# Recognizing a BMC domain with a nanobody

A binder that covers exposed hydrocarbon must also accommodate the polar groups around it, which give up their water when the interface forms. The target here, a bacterial BMC domain-containing protein, poses this problem on a surface where strands and a helical segment display nonpolar side chains beside acidic and basic ones.

Target sequence: MRNALGMVETMGNVGVVEASDAMVKAAEVTLVGKVNVGGGIVTTFIRGDVAAVKAATDAGAAAAERVGELRSVHVIPRPDAEIEKIVPHLNS

Starting nanobody (VHH): QVQLQESGGGLVQPGGSLRLSCAASGSIFPIILMGWYRQPPGKQREWVATIFINLGPFYADSVKGRFAISRDNAKNTVYLQMNDLKPEDTAVYYCNANTEEEGSWGQGTQVTVSS

Predicted complex (target, then binder):
């Protein structure tokens, strides 16, 4: 699998909803997981081709920033194929 | 260009403990995730544990409660504390890291659990 992995870390329910909505509307990406780390901090994961993932994460970050809840953004354009074994575990 | 060096493998009796280390060097990009995989004799490589730059660890069901992964970002090093080791934990353990540019693998370190 050669799909890029994108992640946006936000704080609060509003930030999560705003970022997730913006990401799926901005490009052809799939939400593959959400991980709660406590204290209202959530990382949302997306997959798609590199350009789509970059566009989606930019849109998601902008949406989270408008509500003051963006914490971080990361993109792995060409993750190692073994990452596919981790993806099913990216929900909590 | 990320270079990974594993250490800490060896021979241990059942119920024993080992701590594996994986040091990363040579990358100008942040390492977004690091993890451990293992290949038991005659079997396919399987996932063990992963830790991300900004969130806590994930474990395969077979090692939950016995293994702990941790990360020292200042040293670009990941650790795997393996407790209550069992013969089925015998494998070559590989470190894997992914940056914004590429994924990379170490050469592996042998862990053998036998009486």
């Amino acid at each position: 699998m050669r799909n890029a992995l994108g992640m946006v870390e936000t704080m609060g329910n509003v930030g999560v909803v705003e970022a997730s909505d913006a990401m799926v509307k901005a490009a052809e990406v799939t939400l593959v997981g959400k991980v709660n780390v406590g204290g209202g901090i959530v990382t949302t994961f997306i997959r798609g081709d590199v350009a789509a993932v970059k566009a989606a994460t930019d849109a998601g970050a902008a949406a989270a920033e408008r509500v003051g809840e963006l914490r971080s953004v990361h993109v792995i354009p060409r993750p190692d194929a073994e990452i596919e074994k981790i993806v099913p575990h990216l929900n909590s | 260009q990320v270079q990974l060096q594993e250490s800490g493998g060896g021979l241990v009796q059942p119920g024993g403990s080992l701590r594996l280390s994986c040091a990363a060097s040579g990358s100008i990009f942040p390492i977004i995730l690091m993890g451990w995989y293992r290949q038991p004799p005659g079997k396919q490589r399987e996932w063990v544990a992963t830790i991300f730059i900004n969130l806590g660890p994930f474990y395969a069901d077979s090692v939950k409660g016995r293994f702990a992964i941790s990360r020292d970002n200042a040293k670009n090093t990941v650790y795997l504390q393996m407790n209550d080791l069992k013969p089925e934990d015998t494998a070559v353990y590989y470190c894997n890291a992914n940056t914004e540019e590429e994924g990379s693998w170490g050469q592996g370190t042998q862990v053998t659990v036998s009486s």

Structures and outcomes alike are computed, so every change in binding is a prediction rather than a measurement. Residues are numbered sequentially along each chain, not by an antibody scheme. Each trial modifies the running best, initially the starting nanobody, and is compared with it.

## Trial 1. Leu33Gln

Leu33Gln, in CDR1, is predicted to be severely damaging. The leucine lies against the target's Ile76 and Ile83, whereas the variant cannot be placed reliably on the target. Glutamine is similar in size, but its amide needs hydrogen-bond partners that isoleucine side chains cannot supply, which probably explains the loss.

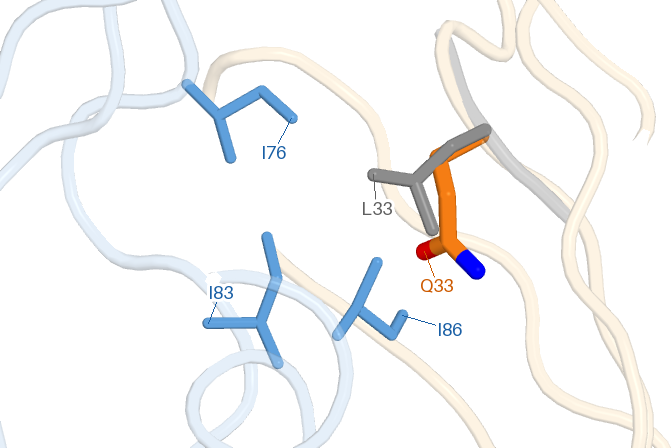
Leu33Gln overlaid on the earlier pose near Ile76, Ile83 and Ile86, with the old side chain gray, the new one orange and target residues blue. In every panel, a dashed line is a polar contact in that particular model; only those that persist from model to model count as bonds in the text.

## Trial 2. Phe52Tyr and Ile53Pro

Together, these CDR2 substitutions are predicted to be highly damaging. Phe52 ordinarily meets the target's Met7, Phe45 and Leu90, while Ile53 touches its His74. No dependable complex emerges for the variant. Tyrosine may bury a hydroxyl in nonpolar surroundings and proline may distort the loop, but their effects cannot be separated.

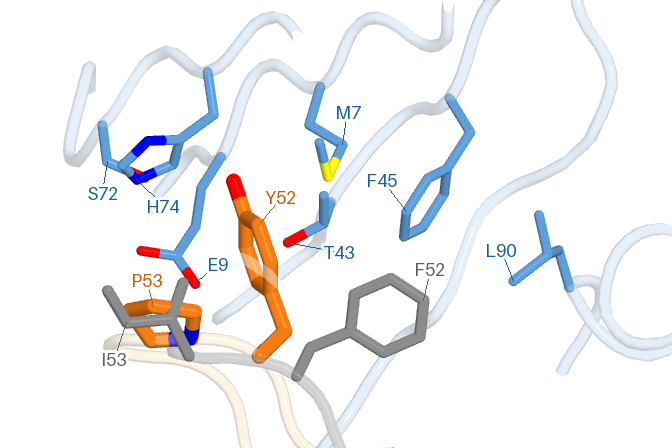
Phe52Tyr and Ile53Pro, with target residues including Met7, Phe45, His74 and Leu90.

## Trial 3. Asn98Val

In CDR3, Asn98Val is predicted to be damaging. Asparagine contacts the target's Ile76 and hydrogen-bonds to the backbone of its Asp80; valine keeps only the Ile76 contact. The binder's Leu33 also loses Ile76, and its Asn96 loses Asp80. The likely cost is a hydrogen bond surrendered with no new packing in return.

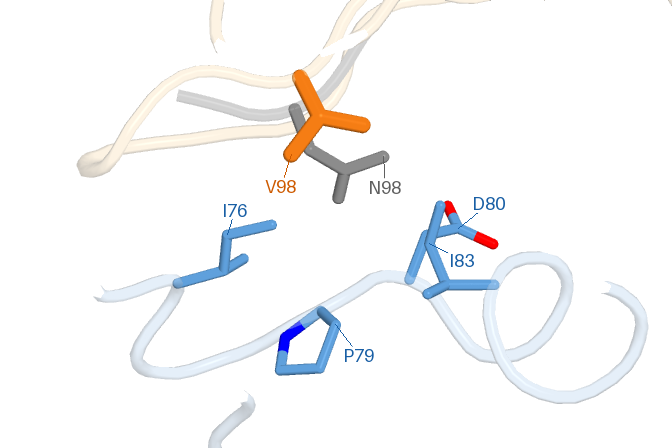
Asn98Val beside the target's Ile76, Pro79, Asp80 and Ile83.

## Trial 4. Thr50Lys and Phe52Gly

The prediction for this CDR2 pair is severely damaging. Thr50 rests on the target's Ile86, and Phe52 covers its Met7, Phe45 and Leu90. With both replaced, the binding geometry becomes uncertain. Either a charge beside isoleucine or the cavity left by the missing ring could be responsible.

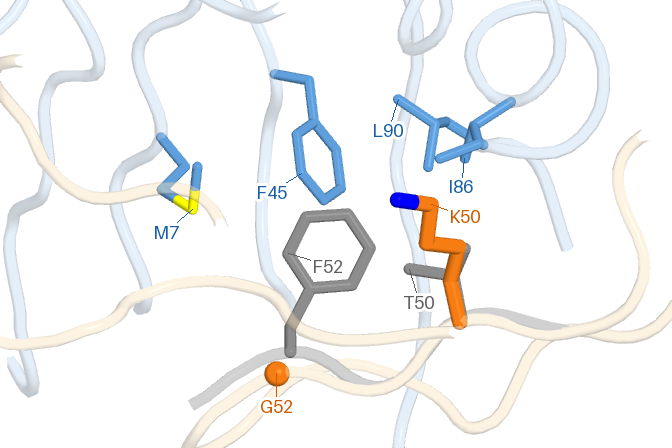
Thr50Lys and Phe52Gly overlaid on the earlier pose, near the target's Met7, Phe45, Ile86 and Leu90.

## Trial 5. Leu55Tyr and Phe58His

These substitutions, also in CDR2, are jointly predicted to be very damaging. Leu55 touches the target's Val35 and Phe45, and Phe58 spans its Val35, His89 and Leu90. The variant has no trustworthy pose. Both replacements bring polar atoms to a largely oily surface, a plausible liability that cannot be assigned to either alone.

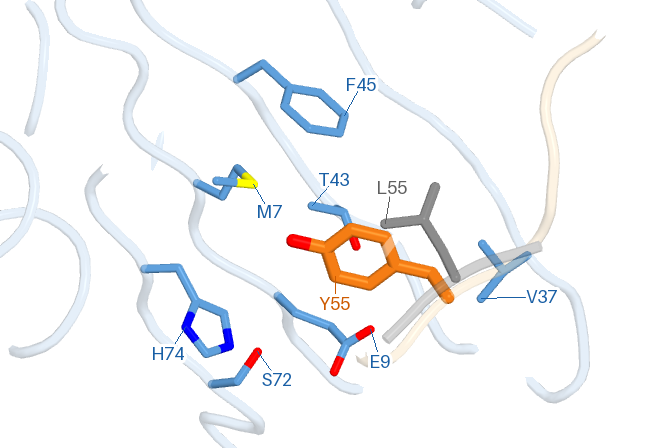
Leu55Tyr, with target residues including Val37, Thr43 and Phe45.

## Trial 6. Ile53Tyr

On its own, Ile53Tyr is predicted to be severely damaging. The isoleucine's contact with the target's His74 gives way to a complex that cannot be modelled with confidence. Although tyrosine can stack with histidine, this part of CDR2 may lack room for the ring or favor a β-branched residue.

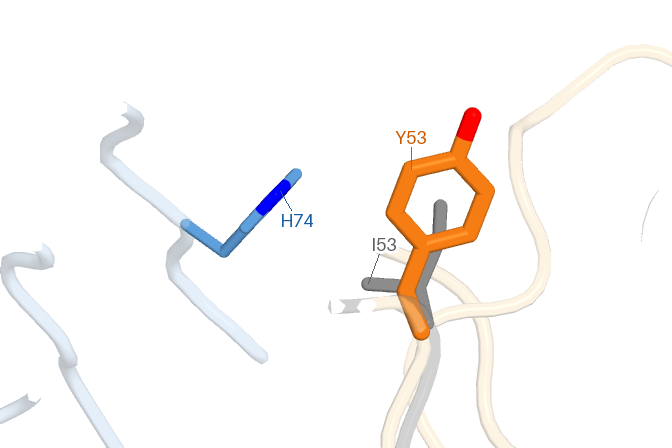
Ile53Tyr next to the target's His74.

## Trial 7. Phe58Trp and Glu100Leu

Combining Phe58Trp in CDR2 with Glu100Leu in CDR3 is predicted to be strongly damaging. Phe58 sits against the target's Val35, His89 and Leu90, while Glu100 only grazes its Val75 and Pro77. The variant finds no reliable placement. The larger indole may fit poorly, though removing an acid from CDR3 could also matter.

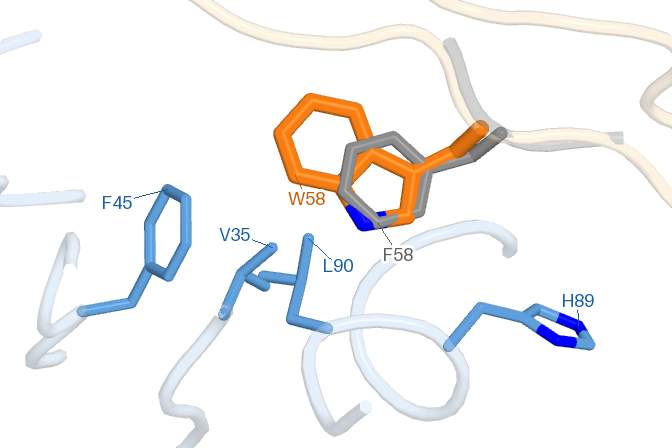
Phe58Trp among the target's Val35, Phe45, His89 and Leu90.

## Trial 8. Asn98Phe

Asn98Phe is predicted to be tolerated, with essentially no net change. The ring cannot make asparagine's hydrogen bond to the target's Asp80 backbone, but it contacts Ile76, Pro79 and Asp80. Meanwhile, the binder's Leu33 loses the target's Ile83, and Asn96 loses Asp80. Broader packing appears to repay these losses, as valine's did not. The running best remains the starting nanobody.

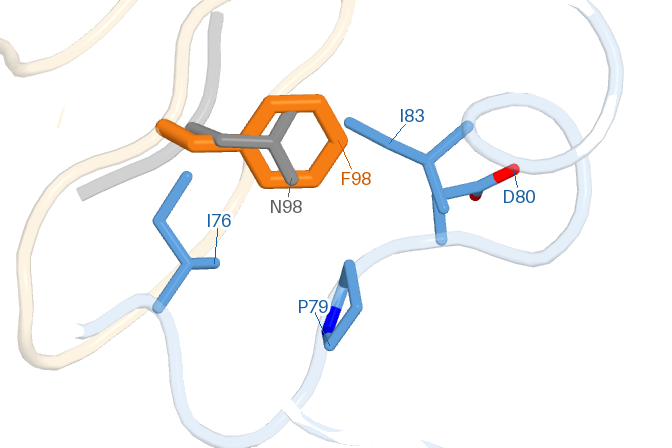
Asn98Phe with the target's Ile76, Pro79, Asp80 and Ile83.

## Trial 9. Phe58Lys

A severely damaging effect is predicted for Phe58Lys. The original ring lies across the target's Val35, His89 and Leu90, and without it no credible pose is obtained. A flexible, charged chain is probably a poor replacement for this flat nonpolar face. The single substitution also strengthens the suspicion that position 58 contributed in trials 5 and 7.

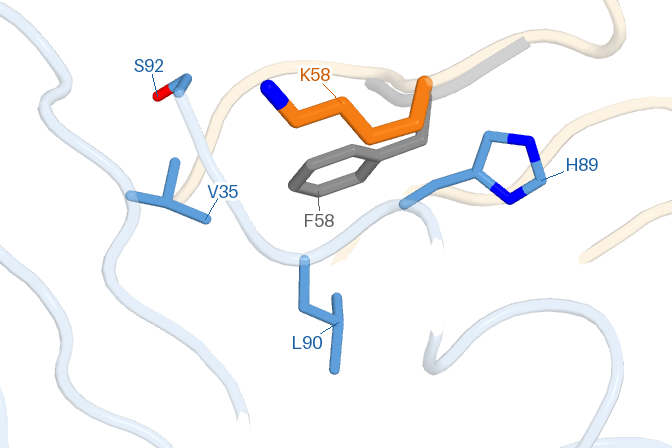
Phe58Lys overlaid on the earlier pose, near the target's Val35, His89, Leu90 and Ser92.

## Trial 10. Ile53Tyr and Asn54Thr

This pair of CDR2 neighbors is predicted to be highly damaging. Ile53 normally touches the target's His74, while Asn54 contacts its Glu9 and hydrogen-bonds to its Ser72. The variant's placement is unresolved. Since Ile53Tyr is already severe alone, the trial shows only that threonine at 54 does not rescue it.

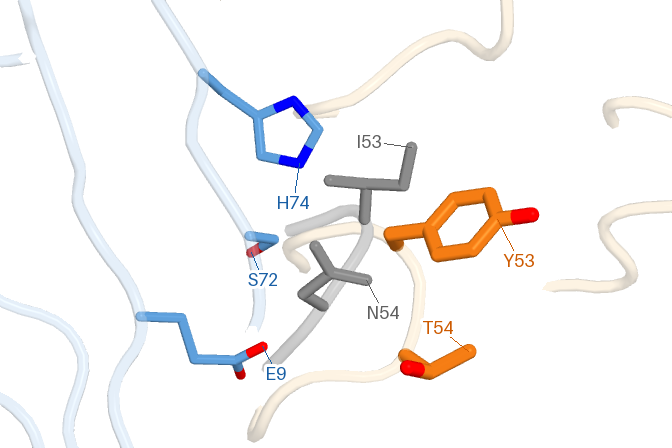
Ile53Tyr and Asn54Thr overlaid on the earlier pose, by the target's Glu9, Ser72 and His74.

## Trial 11. Ile32Leu and Thr50Glu

Ile32Leu in CDR1, together with Thr50Glu in CDR2, is predicted to be severely damaging. Ile32 nestles against the target's Met7, His74 and Ile76, and Thr50 against its Ile86. No convincing complex forms in the model. Burying a carboxylate beside Ile86 seems the harsher change, but leucine's different branching is not excluded as a cause.

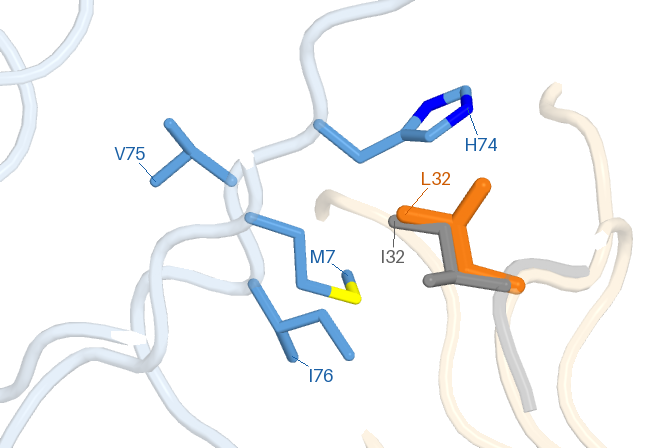
Ile32Leu against the target's Met7, His74, Val75 and Ile76.

## Trial 12. Thr99Lys

Thr99Lys, in CDR3, is predicted to be very damaging. The threonine merely brushes the target's Ile76, yet the variant cannot be positioned with confidence. So slight a contact does not explain the result. Repulsion from the target's nearby Arg78 and an altered loop shape are both possibilities.

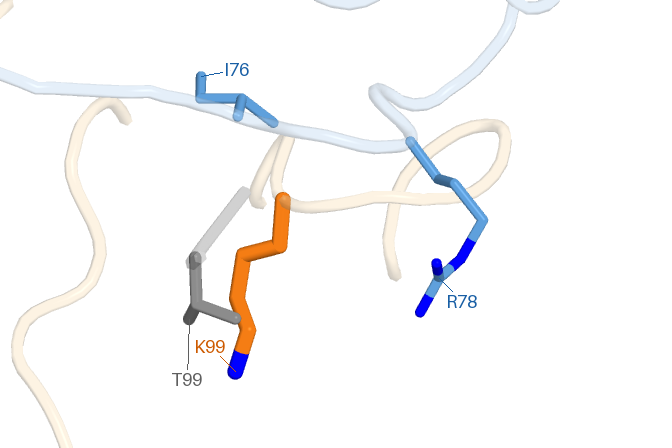
Thr99Lys overlaid on the earlier pose, near the target's Ile76 and Arg78.

## Trial 13. Thr50Leu

Thr50Leu is predicted to be tolerated and about neutral. Leucine keeps the contact with the target's Ile86, and the binder's Phe52 gains Leu5 and Ile86. However, the binder's Leu33 loses Ile83, Tyr37 loses its hydrogen bond to the target's Glu82 backbone, and Arg45 shifts its salt bridge from Glu82 to Asp80. Gains and losses seem to cancel, and the substitution is not carried forward.

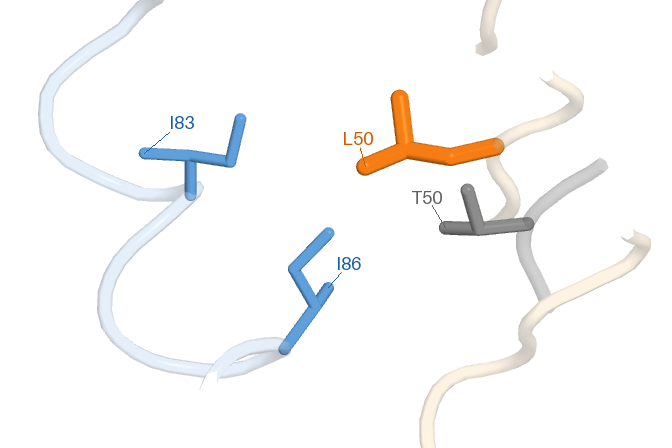
Thr50Leu beside the target's Ile83 and Ile86.

## Trial 14. Ile53Val and Asn98Glu

Ile53Val with Asn98Glu is predicted to be advantageous, and the variant becomes the running best. Valine preserves the contact with the target's His74. Glutamate retains the Ile76 contact and the hydrogen bond to the Asp80 backbone, and also reaches the target's Pro79 and Ile83, although the binder's Asn96 loses Asp80. The longer chain may combine packing with polar anchoring, but neither substitution is tested alone.

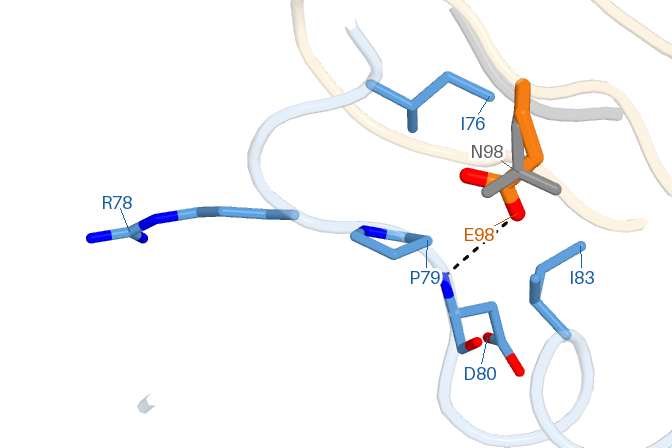
Asn98Glu among the target's Ile76, Arg78, Pro79, Asp80 and Ile83.

## Trial 15. Glu98Lys and Thr99Arg

Relative to the new running best, this CDR3 pair is predicted to be severely damaging. Glu98 contacts the target's Ile76, Pro79 and Ile83 and bonds to its Asp80 backbone, while Thr99 skims Ile76 and Pro77. The variant yields no reliable geometry. Lysine cannot accept a hydrogen bond as glutamate can, and arginine repeats the positive charge of trial 12, so either may be responsible.

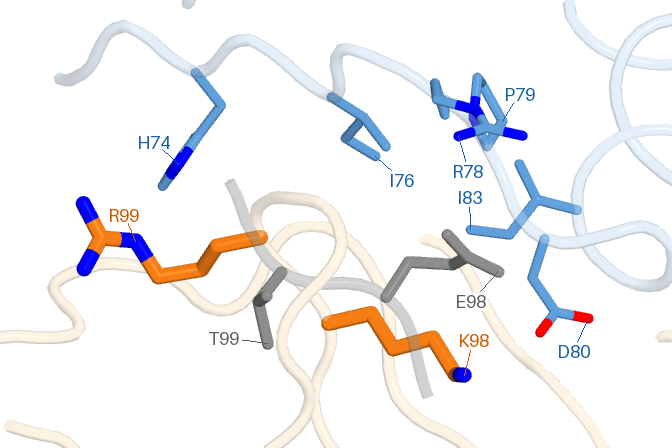
Glu98Lys and Thr99Arg, with target residues including Ile76, Arg78 and Asp80.

## Trial 16. Gly56Leu

Gly56Leu, in CDR2, is predicted to be strongly advantageous and is carried forward. Glycine makes no steady contact, whereas leucine settles against the target's Val35, Val37, Thr43 and Phe45. Nearby, the binder's Phe52 gains Leu5, and Asn54 leans on Glu9 and trades its hydrogen bond with Ser72 for one with Thr43. The binder's Ile32 loses Met7, and Leu55 loses Phe45. Fuller burial of the nonpolar strand surface probably outweighs these losses.

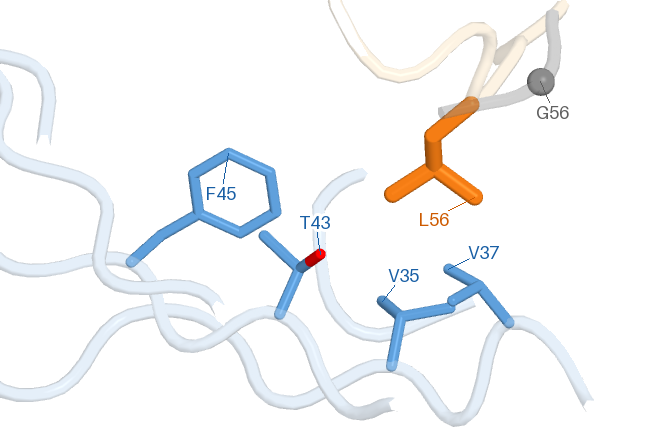
Gly56Leu against the target's Val35, Val37, Thr43 and Phe45.

## The resulting design

The best design overall carries Ile53Val, Gly56Leu and Asn98Glu. It has a confidently modelled interface and is predicted to bind far better than the starting nanobody.

Final sequence: QVQLQESGGGLVQPGGSLRLSCAASGSIFPIILMGWYRQPPGKQREWVATIFVNLLPFYADSVKGRFAISRDNAKNTVYLQMNDLKPEDTAVYYCNAETEEEGSWGQGTQVTVSS

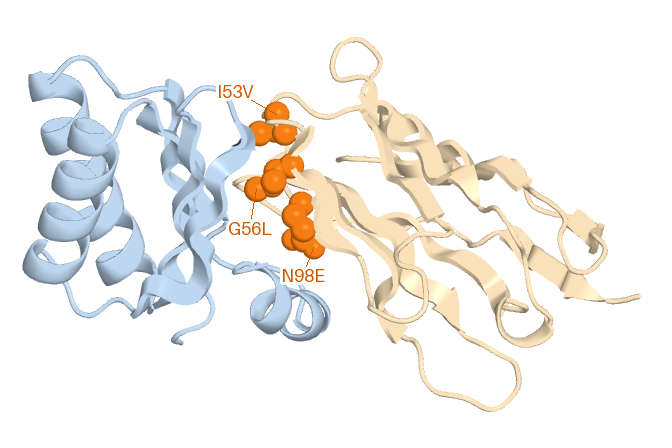
The final complex, with the target pale blue, the binder pale orange and side chains that differ from the start as orange spheres.

## What this target wants from a binder

The predictions favor close nonpolar coverage of the target's strands and adjoining helix. The binder's Phe52 covers Leu5, Met7, Phe45 and Leu90; Leu56 covers Val35, Val37, Thr43 and Phe45; and Phe58 bridges to His89 and Leu90. In CDR1, aliphatic side chains at 32 and 33 meet the target's Ile76. Position 53 appears to suit a compact branched residue, and 50 accepts threonine or leucine.

Polar contacts border this core. The binder's Asn54 hydrogen-bonds to the target's Glu9 and Thr43. Position 98 seems best served by a side chain that both packs and bonds to the Asp80 backbone, as glutamate does despite the like charge nearby. The framework residues Tyr37, Arg45, Trp47 and Trp105 engage the target's stretch from Asp80 to His89, though no trial varies them.

Single substitutions argue against glutamine at 33, tyrosine at 53, lysine at 58 or 99, and valine at 98. Paired ones suggest, less firmly, avoiding charge at 50 and leaving the rings at 52 and 58 unaltered. Above all, the predictions favor keeping the existing nonpolar contacts while adding hydrocarbon where the target offers an incompletely covered patch.